The target was an HTH cro/C1-type domain-containing protein from Alicyclobacillaceae. Its site was a mostly helical surface that mixed hydrophobic and charged side chains.

Target sequence: MSDLQKYLEKRLENHEFRKAWEESRLEHEVARQLIQLRMKSGLTQEQLAEKVHTKQSEIARIENGKQNISIDKLKKIAEAMGGTVDIQITSVPECQKQ

The starting design, an 80-residue minibinder: SMSLKEAFRELLKNEDKVFIAVDLIKDDVKEEGVTKEDLEDLLEVIDEAIERDEKKGKMAEPYVNLYKEAKKAVEERLKQ

Predicted structure:
């Protein structure tokens, strides 16, 4: 286990930090994947906004991880970049239910 | 073993970890045991990330903005 991984595991033992992080984790993951797909597509935020008929500022807020995005809008943005959206909803293991 | 400075340098190079790295920095600067040297080390690492990704132009602007949030938190703590 790397020192970086040990550091992360220690920080996630703090209940308040872990709870706050998990509450925003989905928005952060969506933002991360959209940034990566856009960059691989060779598009700026402005060019992507033009493709989906919205403002650059809306793309910027989504990519900053601070905006809750609707599933409909997520699909439109991913499709504009040649991507697709697949969602998995899974049960939480019994030992992690608290 | 890896120093705190080296751990965050590695974290900020990994696009998959930028969001958690920024959140960790913003939380870590609130710790009572954090030293001026720790804060200066964090600033150095954050500035490296800003400089690296600013060279990529508008494509990497979201990452640069996240690094700047972390930098502001460190700078605010240094004033205390």
């Amino acid at each position: 286990m790397s020192d970086l991984q040990k550091y992360l595991e220690k920080r996630l033992e703090n209940h308040e930090f872990r709870k706050a992080w998990e509450e925003s984790r989905l928005e952060h993951e969506v933002a991360r994947q959209l940034i990566q797909l856009r960059m691989k597509s060779g598009l700026t935020q402005e060019q992507l906004a033009e493709k989906v008929h919205t403002k650059q500022s809306e793309i910027a807020r989504i990519e900053n991880g601070k905006q809750n995005i609707s599933i409909d809008k997520l699909k439109k943005i991913a499709e504009a970049m040649g991507g697709t959206v697949d969602i998995q909803i899974t049960s939480v293991p019994e030992c992690q239910k608290q | 073993s890896m120093s705190l400075k080296e751990a965050f340098r590695e974290l900020l190079k990994n696009e998959d970890k930028v969001f958690i790295a920024v959140d960790l920095i913003k939380d870590d600067v609130k710790e009572e045991g954090v030293t001026k040297e720790d804060l200066e080390d964090l600033l150095e690492v954050i500035d490296e990330a800003i400089e690296r990704d600013e060279k990529k132009g508008k494509m990497a602007e979201p990452y640069v903005n996240l690094y700047k949030e972390a930098k502001k938190a460190v700078e605010e703590r240094l004033k205390q």

Initially, the binder's first helix lay against target L4 and Y7, its second ran from target R11 and F17 to W21 and I35, and its fourth reached target E63 and K66. All structures and binding effects here came from computer prediction, not from experiment. Each mutant was made from the template, the best design so far, and compared with it.

The first mutant, D to S at position 27, was predicted to bind about as tightly as the template. Serine traded a salt bridge to target R11 for a hydrogen bond and still touched target F17, so the charge seemed dispensable. The template stayed.

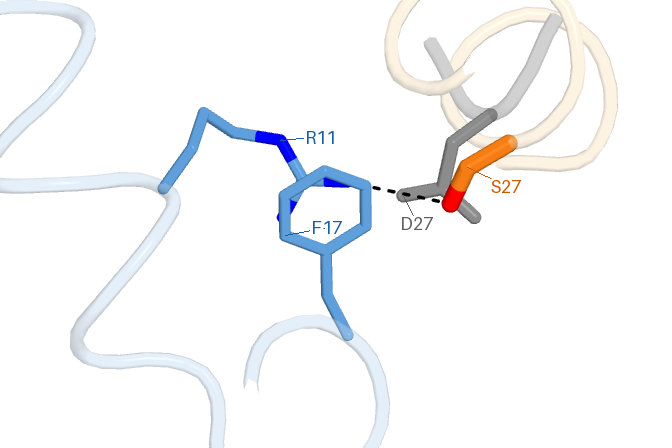
D to S at position 27 beside target R11 and F17, with the old side chain gray, the new one orange and target residues blue. Dashes in these pictures mark polar contacts in a single prediction; the text goes by what most predictions agree on, which may be fewer bonds.

E to P at position 10, with F to I at 19, was predicted to bind more weakly. No reliable bound arrangement emerged. Binder F19 had nestled among target W21, H28, A31, R32, I35 and N64, a space isoleucine might underfill, but proline could also have disrupted the first helix.

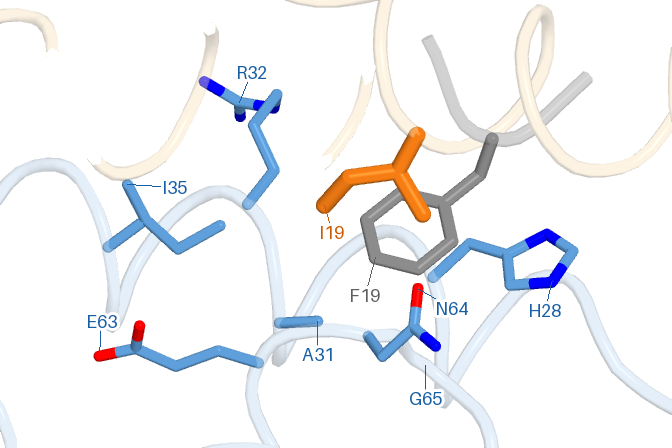
F to I at position 19, near target H28, A31, R32 and I35.

M to H at position 2, with D to T at 23, was expected to make little difference and was not kept. Histidine lost methionine's contact with target D3, while threonine still rested against target W21.

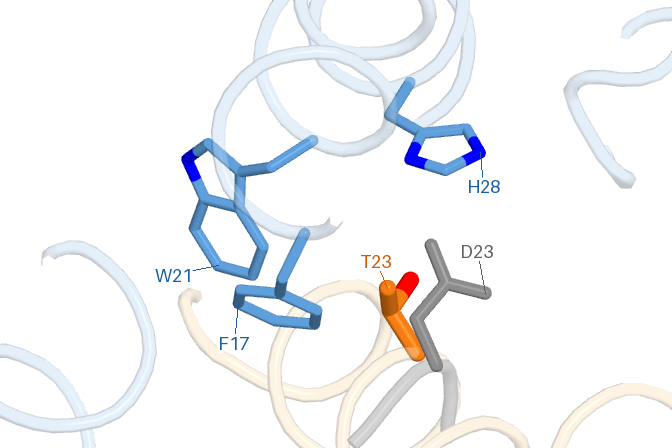
D to T at position 23, with target F17, W21 and H28.

F to W at position 19, with E to Q at 61, was predicted to destabilize the complex. The model could not place this mutant with confidence. Binder E61 had only grazed target Q45, so the larger ring at 19 was the likelier, though unproven, cause.

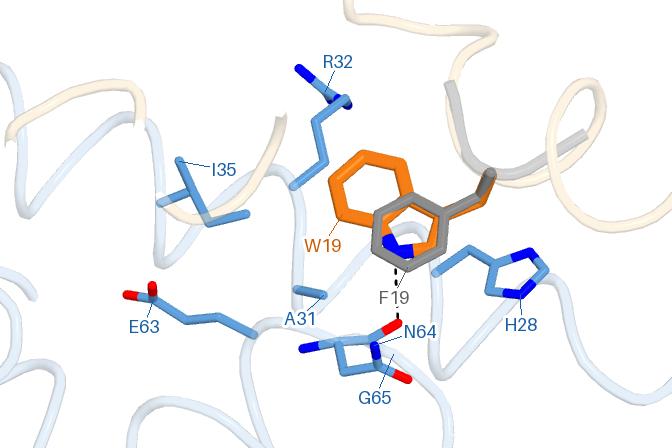
F to W at position 19, near target H28, R32, I35 and N64.

L to I at position 4, with F to H at 8, was predicted to bind more tightly, and this mutant became the template. Both original residues had leaned on target Y7. Isoleucine only brushed it, but histidine hydrogen-bonded to it, suggesting that a polar ring suited the tyrosine's hydroxyl group. Neither substitution was tested alone.

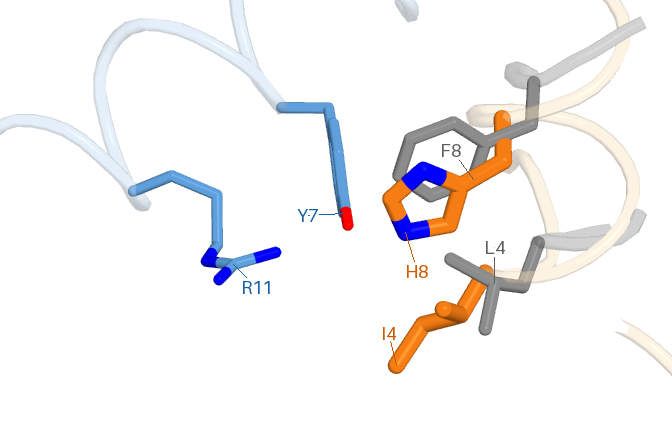
F to H at position 8 and L to I at 4, with target Y7 and R11.

P to G at position 62 was expected to help greatly and was carried forward. Proline had pressed against target I35 and E63, which glycine scarcely reached. Neighboring binder E61, however, now met target Q45 and hydrogen-bonded to its backbone. Removing the rigid ring probably let this end of the fourth helix settle differently.

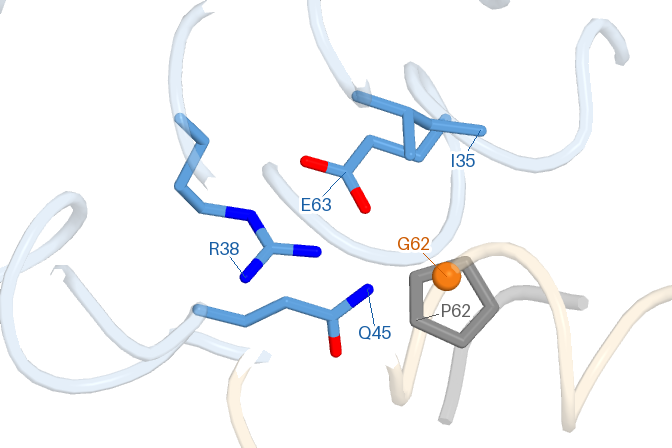
P to G at position 62, with target I35, R38, Q45 and E63.

D to S at position 27, with D to I at 28, was predicted to stabilize the complex, and both entered the template. Two salt bridges to target R11 disappeared, but isoleucine lay against that arginine and binder E31 formed a new bridge to it. Since serine alone had been neutral earlier, isoleucine plausibly supplied the gain, perhaps by covering the arginine's nonpolar stem.

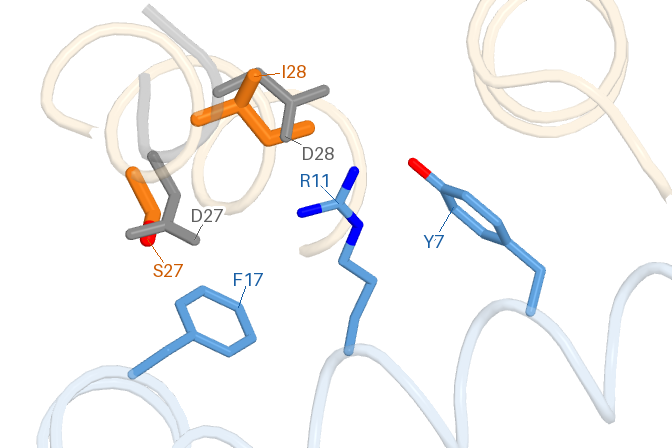
D to S at position 27 and D to I at 28, with target Y7, R11 and F17.

H to F at position 8, with I to Y at 28, was predicted to bind much more weakly. Phenylalanine, unable to keep the hydrogen bond to target Y7, contacted target L4 instead, while tyrosine gave up the contact with target R11. Either loss could have mattered.

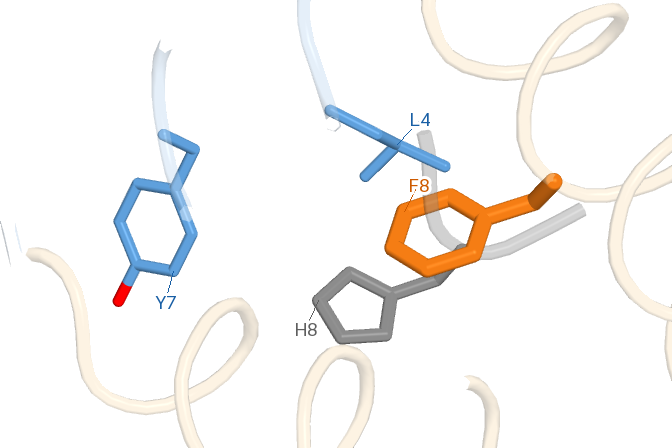
H to F at position 8, with target L4 and Y7.

F to Q at position 19, with E to I at 31, was expected to hurt severely. The predicted placement became unreliable. Chemically, glutamine could not replace an aromatic ring in a partly hydrophobic pocket, and isoleucine could not form a salt bridge with target R11.

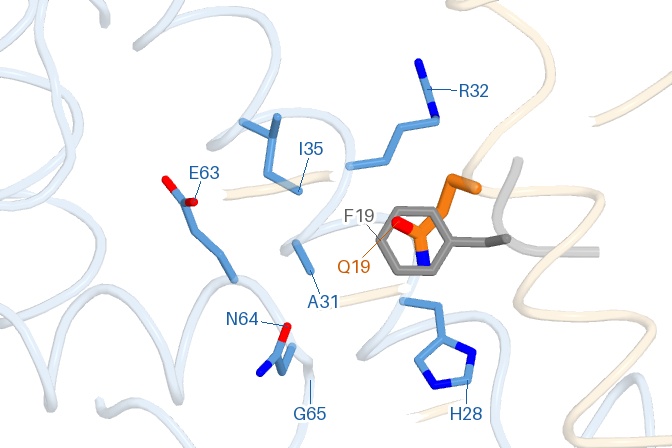
F to Q at position 19, near target H28, A31, R32 and I35.

For L to P at position 24, with L to I at 66, the prediction was weaker binding. Proline kept target F17 and reached W21 but lost R11, while isoleucine still touched target N64. Binder F19 also lost target W21 and R32, perhaps because proline distorted their shared helix.

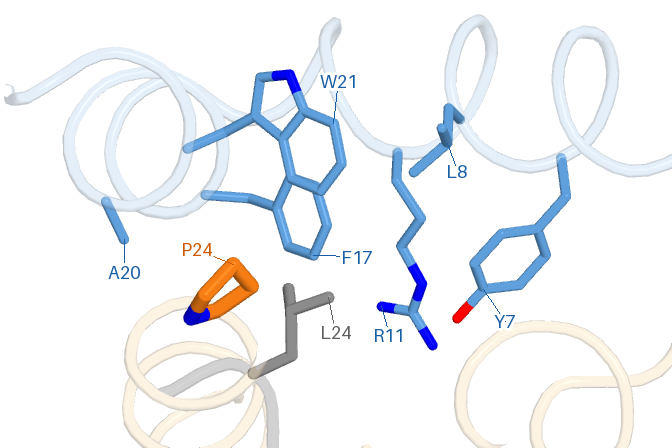
L to P at position 24, with target R11, F17 and W21.

L to Y at position 66 was predicted to destabilize the complex greatly. Tyrosine touched target N64 just as leucine had, so the contacts did not explain the drop. Leucine's size and shape may simply have fitted better.

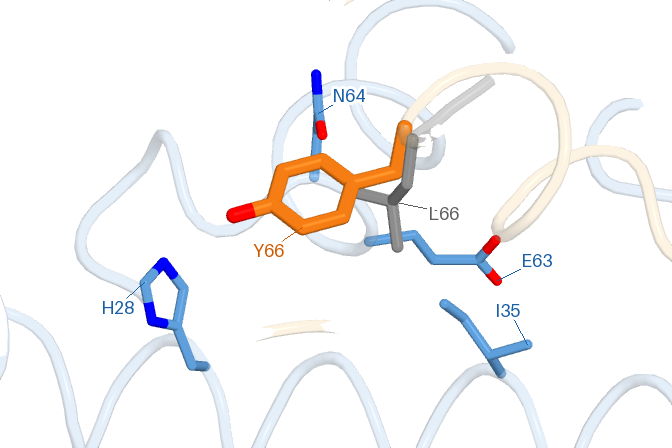
L to Y at position 66, with target H28, I35, E63 and N64.

L to F at position 24, with E to N at 61, was predicted to bind far more weakly. Phenylalanine added contacts with target L8 and L12, but binder F19 lost target W21. Asparagine, shorter and uncharged, hydrogen-bonded to target Q45 but lacked the salt bridge that glutamate made with target R38 in this template. The added bulk evidently did not compensate.

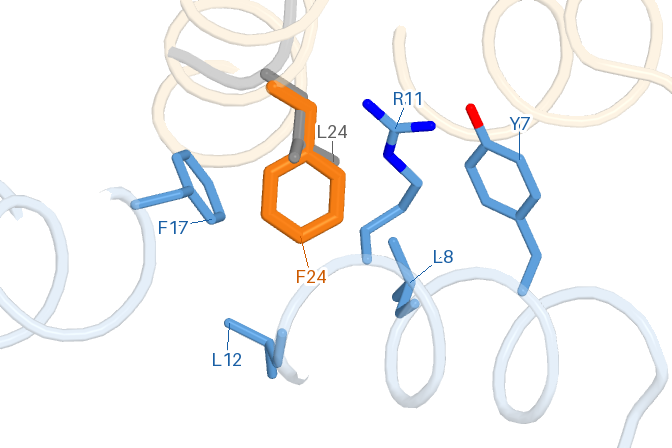
L to F at position 24, with target L8, R11, L12 and F17.

I to L at position 20, with L to R at 66, was expected to hurt. Leucine reached target L8 and F17 as well as W21, and arginine added hydrogen bonds to target N64. These gains left the result unexplained, although burying a charge in place of leucine could have been costly.

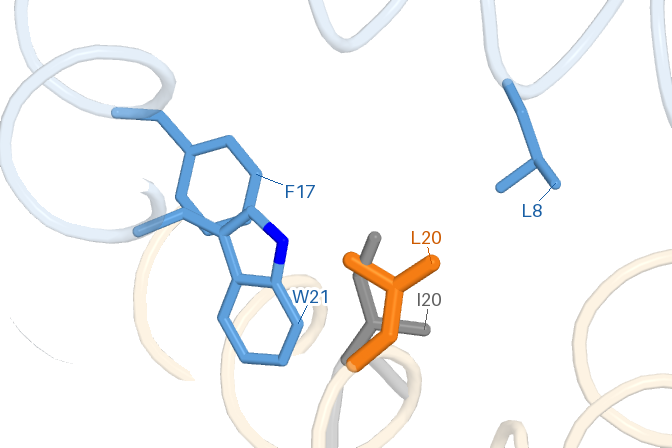
I to L at position 20, with target L8, F17 and W21.

K to I at position 58, with E to K at 69, left predicted binding about the same and was not adopted. Isoleucine made firmer contact with target T44. Lysine gave up a hydrogen bond to target N64 and replaced a salt bridge to target K66 with a like-charge pairing. The effects may have been small or may have canceled.

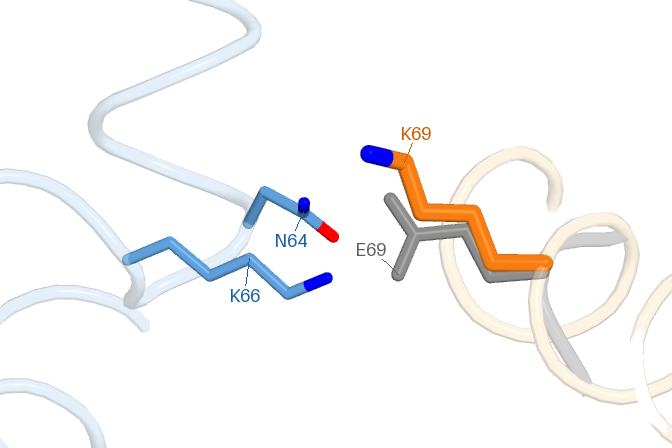
E to K at position 69, with target N64 and K66.

E to L at position 10, with F to W at 19, was predicted to bind more weakly. Leucine loosened the contact with target L4, whereas tryptophan touched the same target residues as phenylalanine. The larger ring may have fitted less comfortably, but its contacts showed no clear fault.

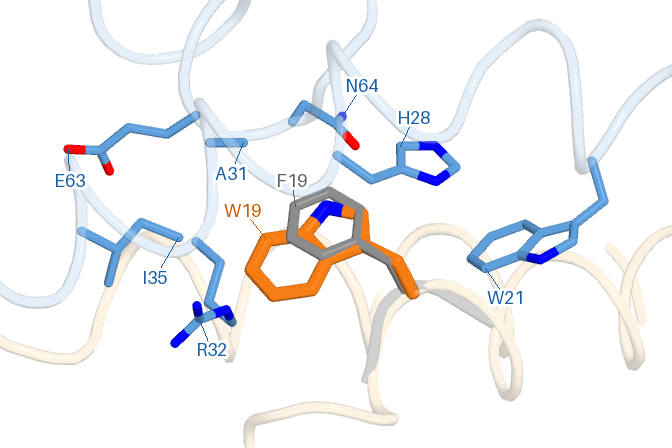
F to W at position 19, with target W21, H28, A31, R32 and I35.

I to L at position 4, with M to Q at 59, was expected neither to help nor to hurt, so the template stood. Either residue at 4 only skimmed target Y7 and R11. Glutamine lost target L43 and T44 but retained the backbone hydrogen bond to target R38, which may have mattered more than the side chain.

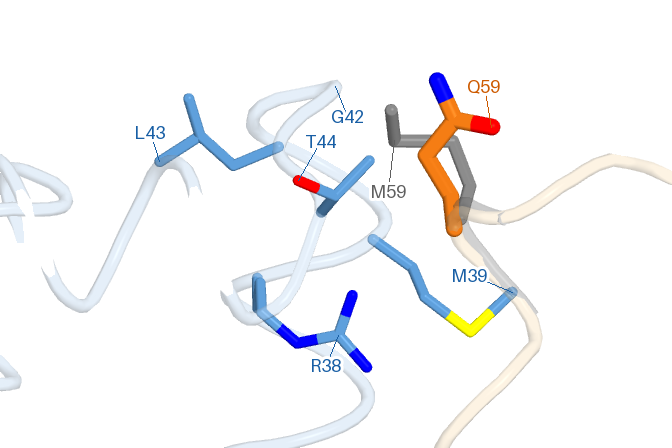
M to Q at position 59, with target R38, G42, L43 and T44.

E to I at position 61, with L to Y at 66, was predicted to destabilize the complex severely. Isoleucine lost both the salt bridge to target R38 and the hydrogen bond to target Q45, and tyrosine hardly reached target N64. Tyrosine alone had already caused a large predicted drop, leaving isoleucine's share uncertain.

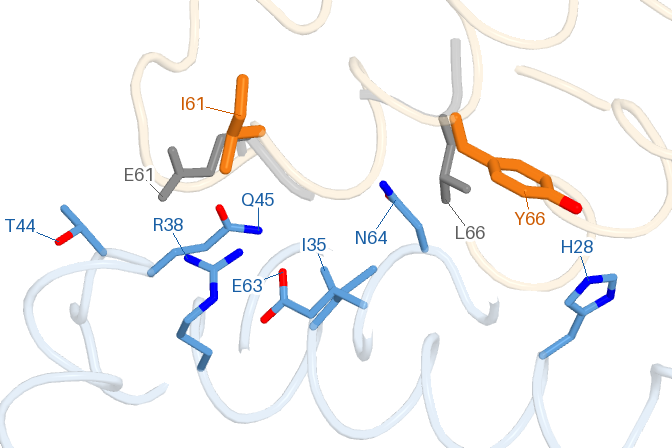
E to I at position 61 and L to Y at 66, with target R38, Q45 and N64.

S to L at position 27, with L to E at 66, was predicted to bind much more weakly. Leucine added target A20 to the contact with F17, but glutamate drew away from target N64, and binder F19 lost target W21 and A31. Either substitution could have shifted the interface.

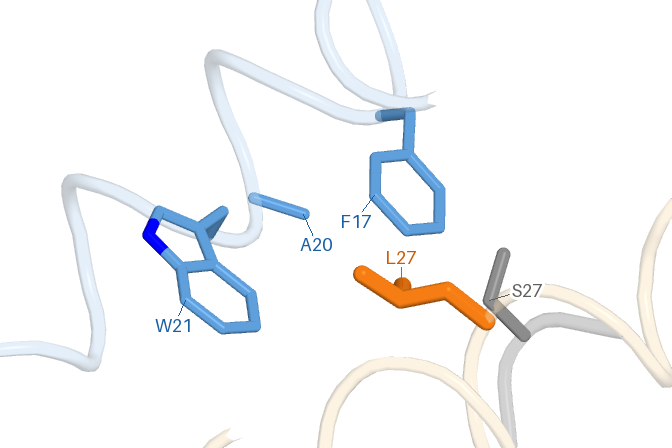
S to L at position 27, with target F17, A20 and W21.

The best design overall carried I4, H8, S27, I28 and G62. It was predicted to bind far more tightly than the starting design, with a confidently modeled interface.

Final sequence: SMSIKEAHRELLKNEDKVFIAVDLIKSIVKEEGVTKEDLEDLLEVIDEAIERDEKKGKMAEGYVNLYKEAKKAVEERLKQ

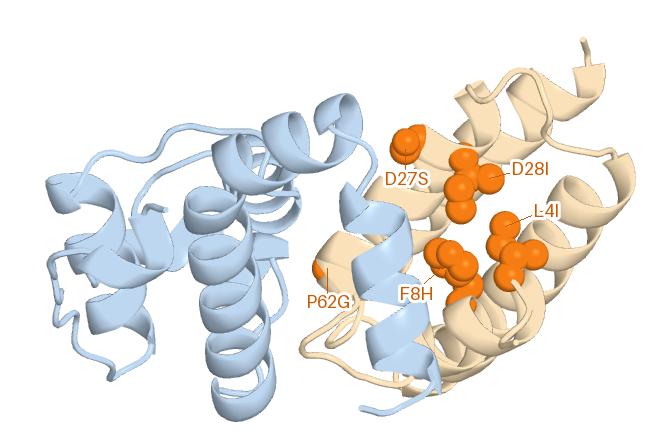
The final complex, with the target pale blue, the binder pale orange and the side chains that differ from the start as orange spheres.

For this target, the predictions favored phenylalanine at binder position 19, in the pocket between target W21 and I35, and leucine at binder positions 24, beside target R11 and F17, and 66, beside target N64. Every mutant altering these fared worse, although only tyrosine at 66 was tested alone. The clearest single gain came from glycine at binder position 62, next to a glutamate at 61 that engaged target R38 and Q45.

Paired substitutions further suggested a hydrogen-bonding histidine at binder position 8 for target Y7, and isoleucine at 28 with glutamate at 31 for target R11. Serine sufficed at binder position 27, and positions 2, 4, 23, 58, 59 and 69 appeared tolerant of the changes tried. The predictions argued against proline in the contacting helices, bulkier rings at 19, 24, 28 or 66, and charge at 66. Extra contacts alone were no guarantee of tighter predicted binding.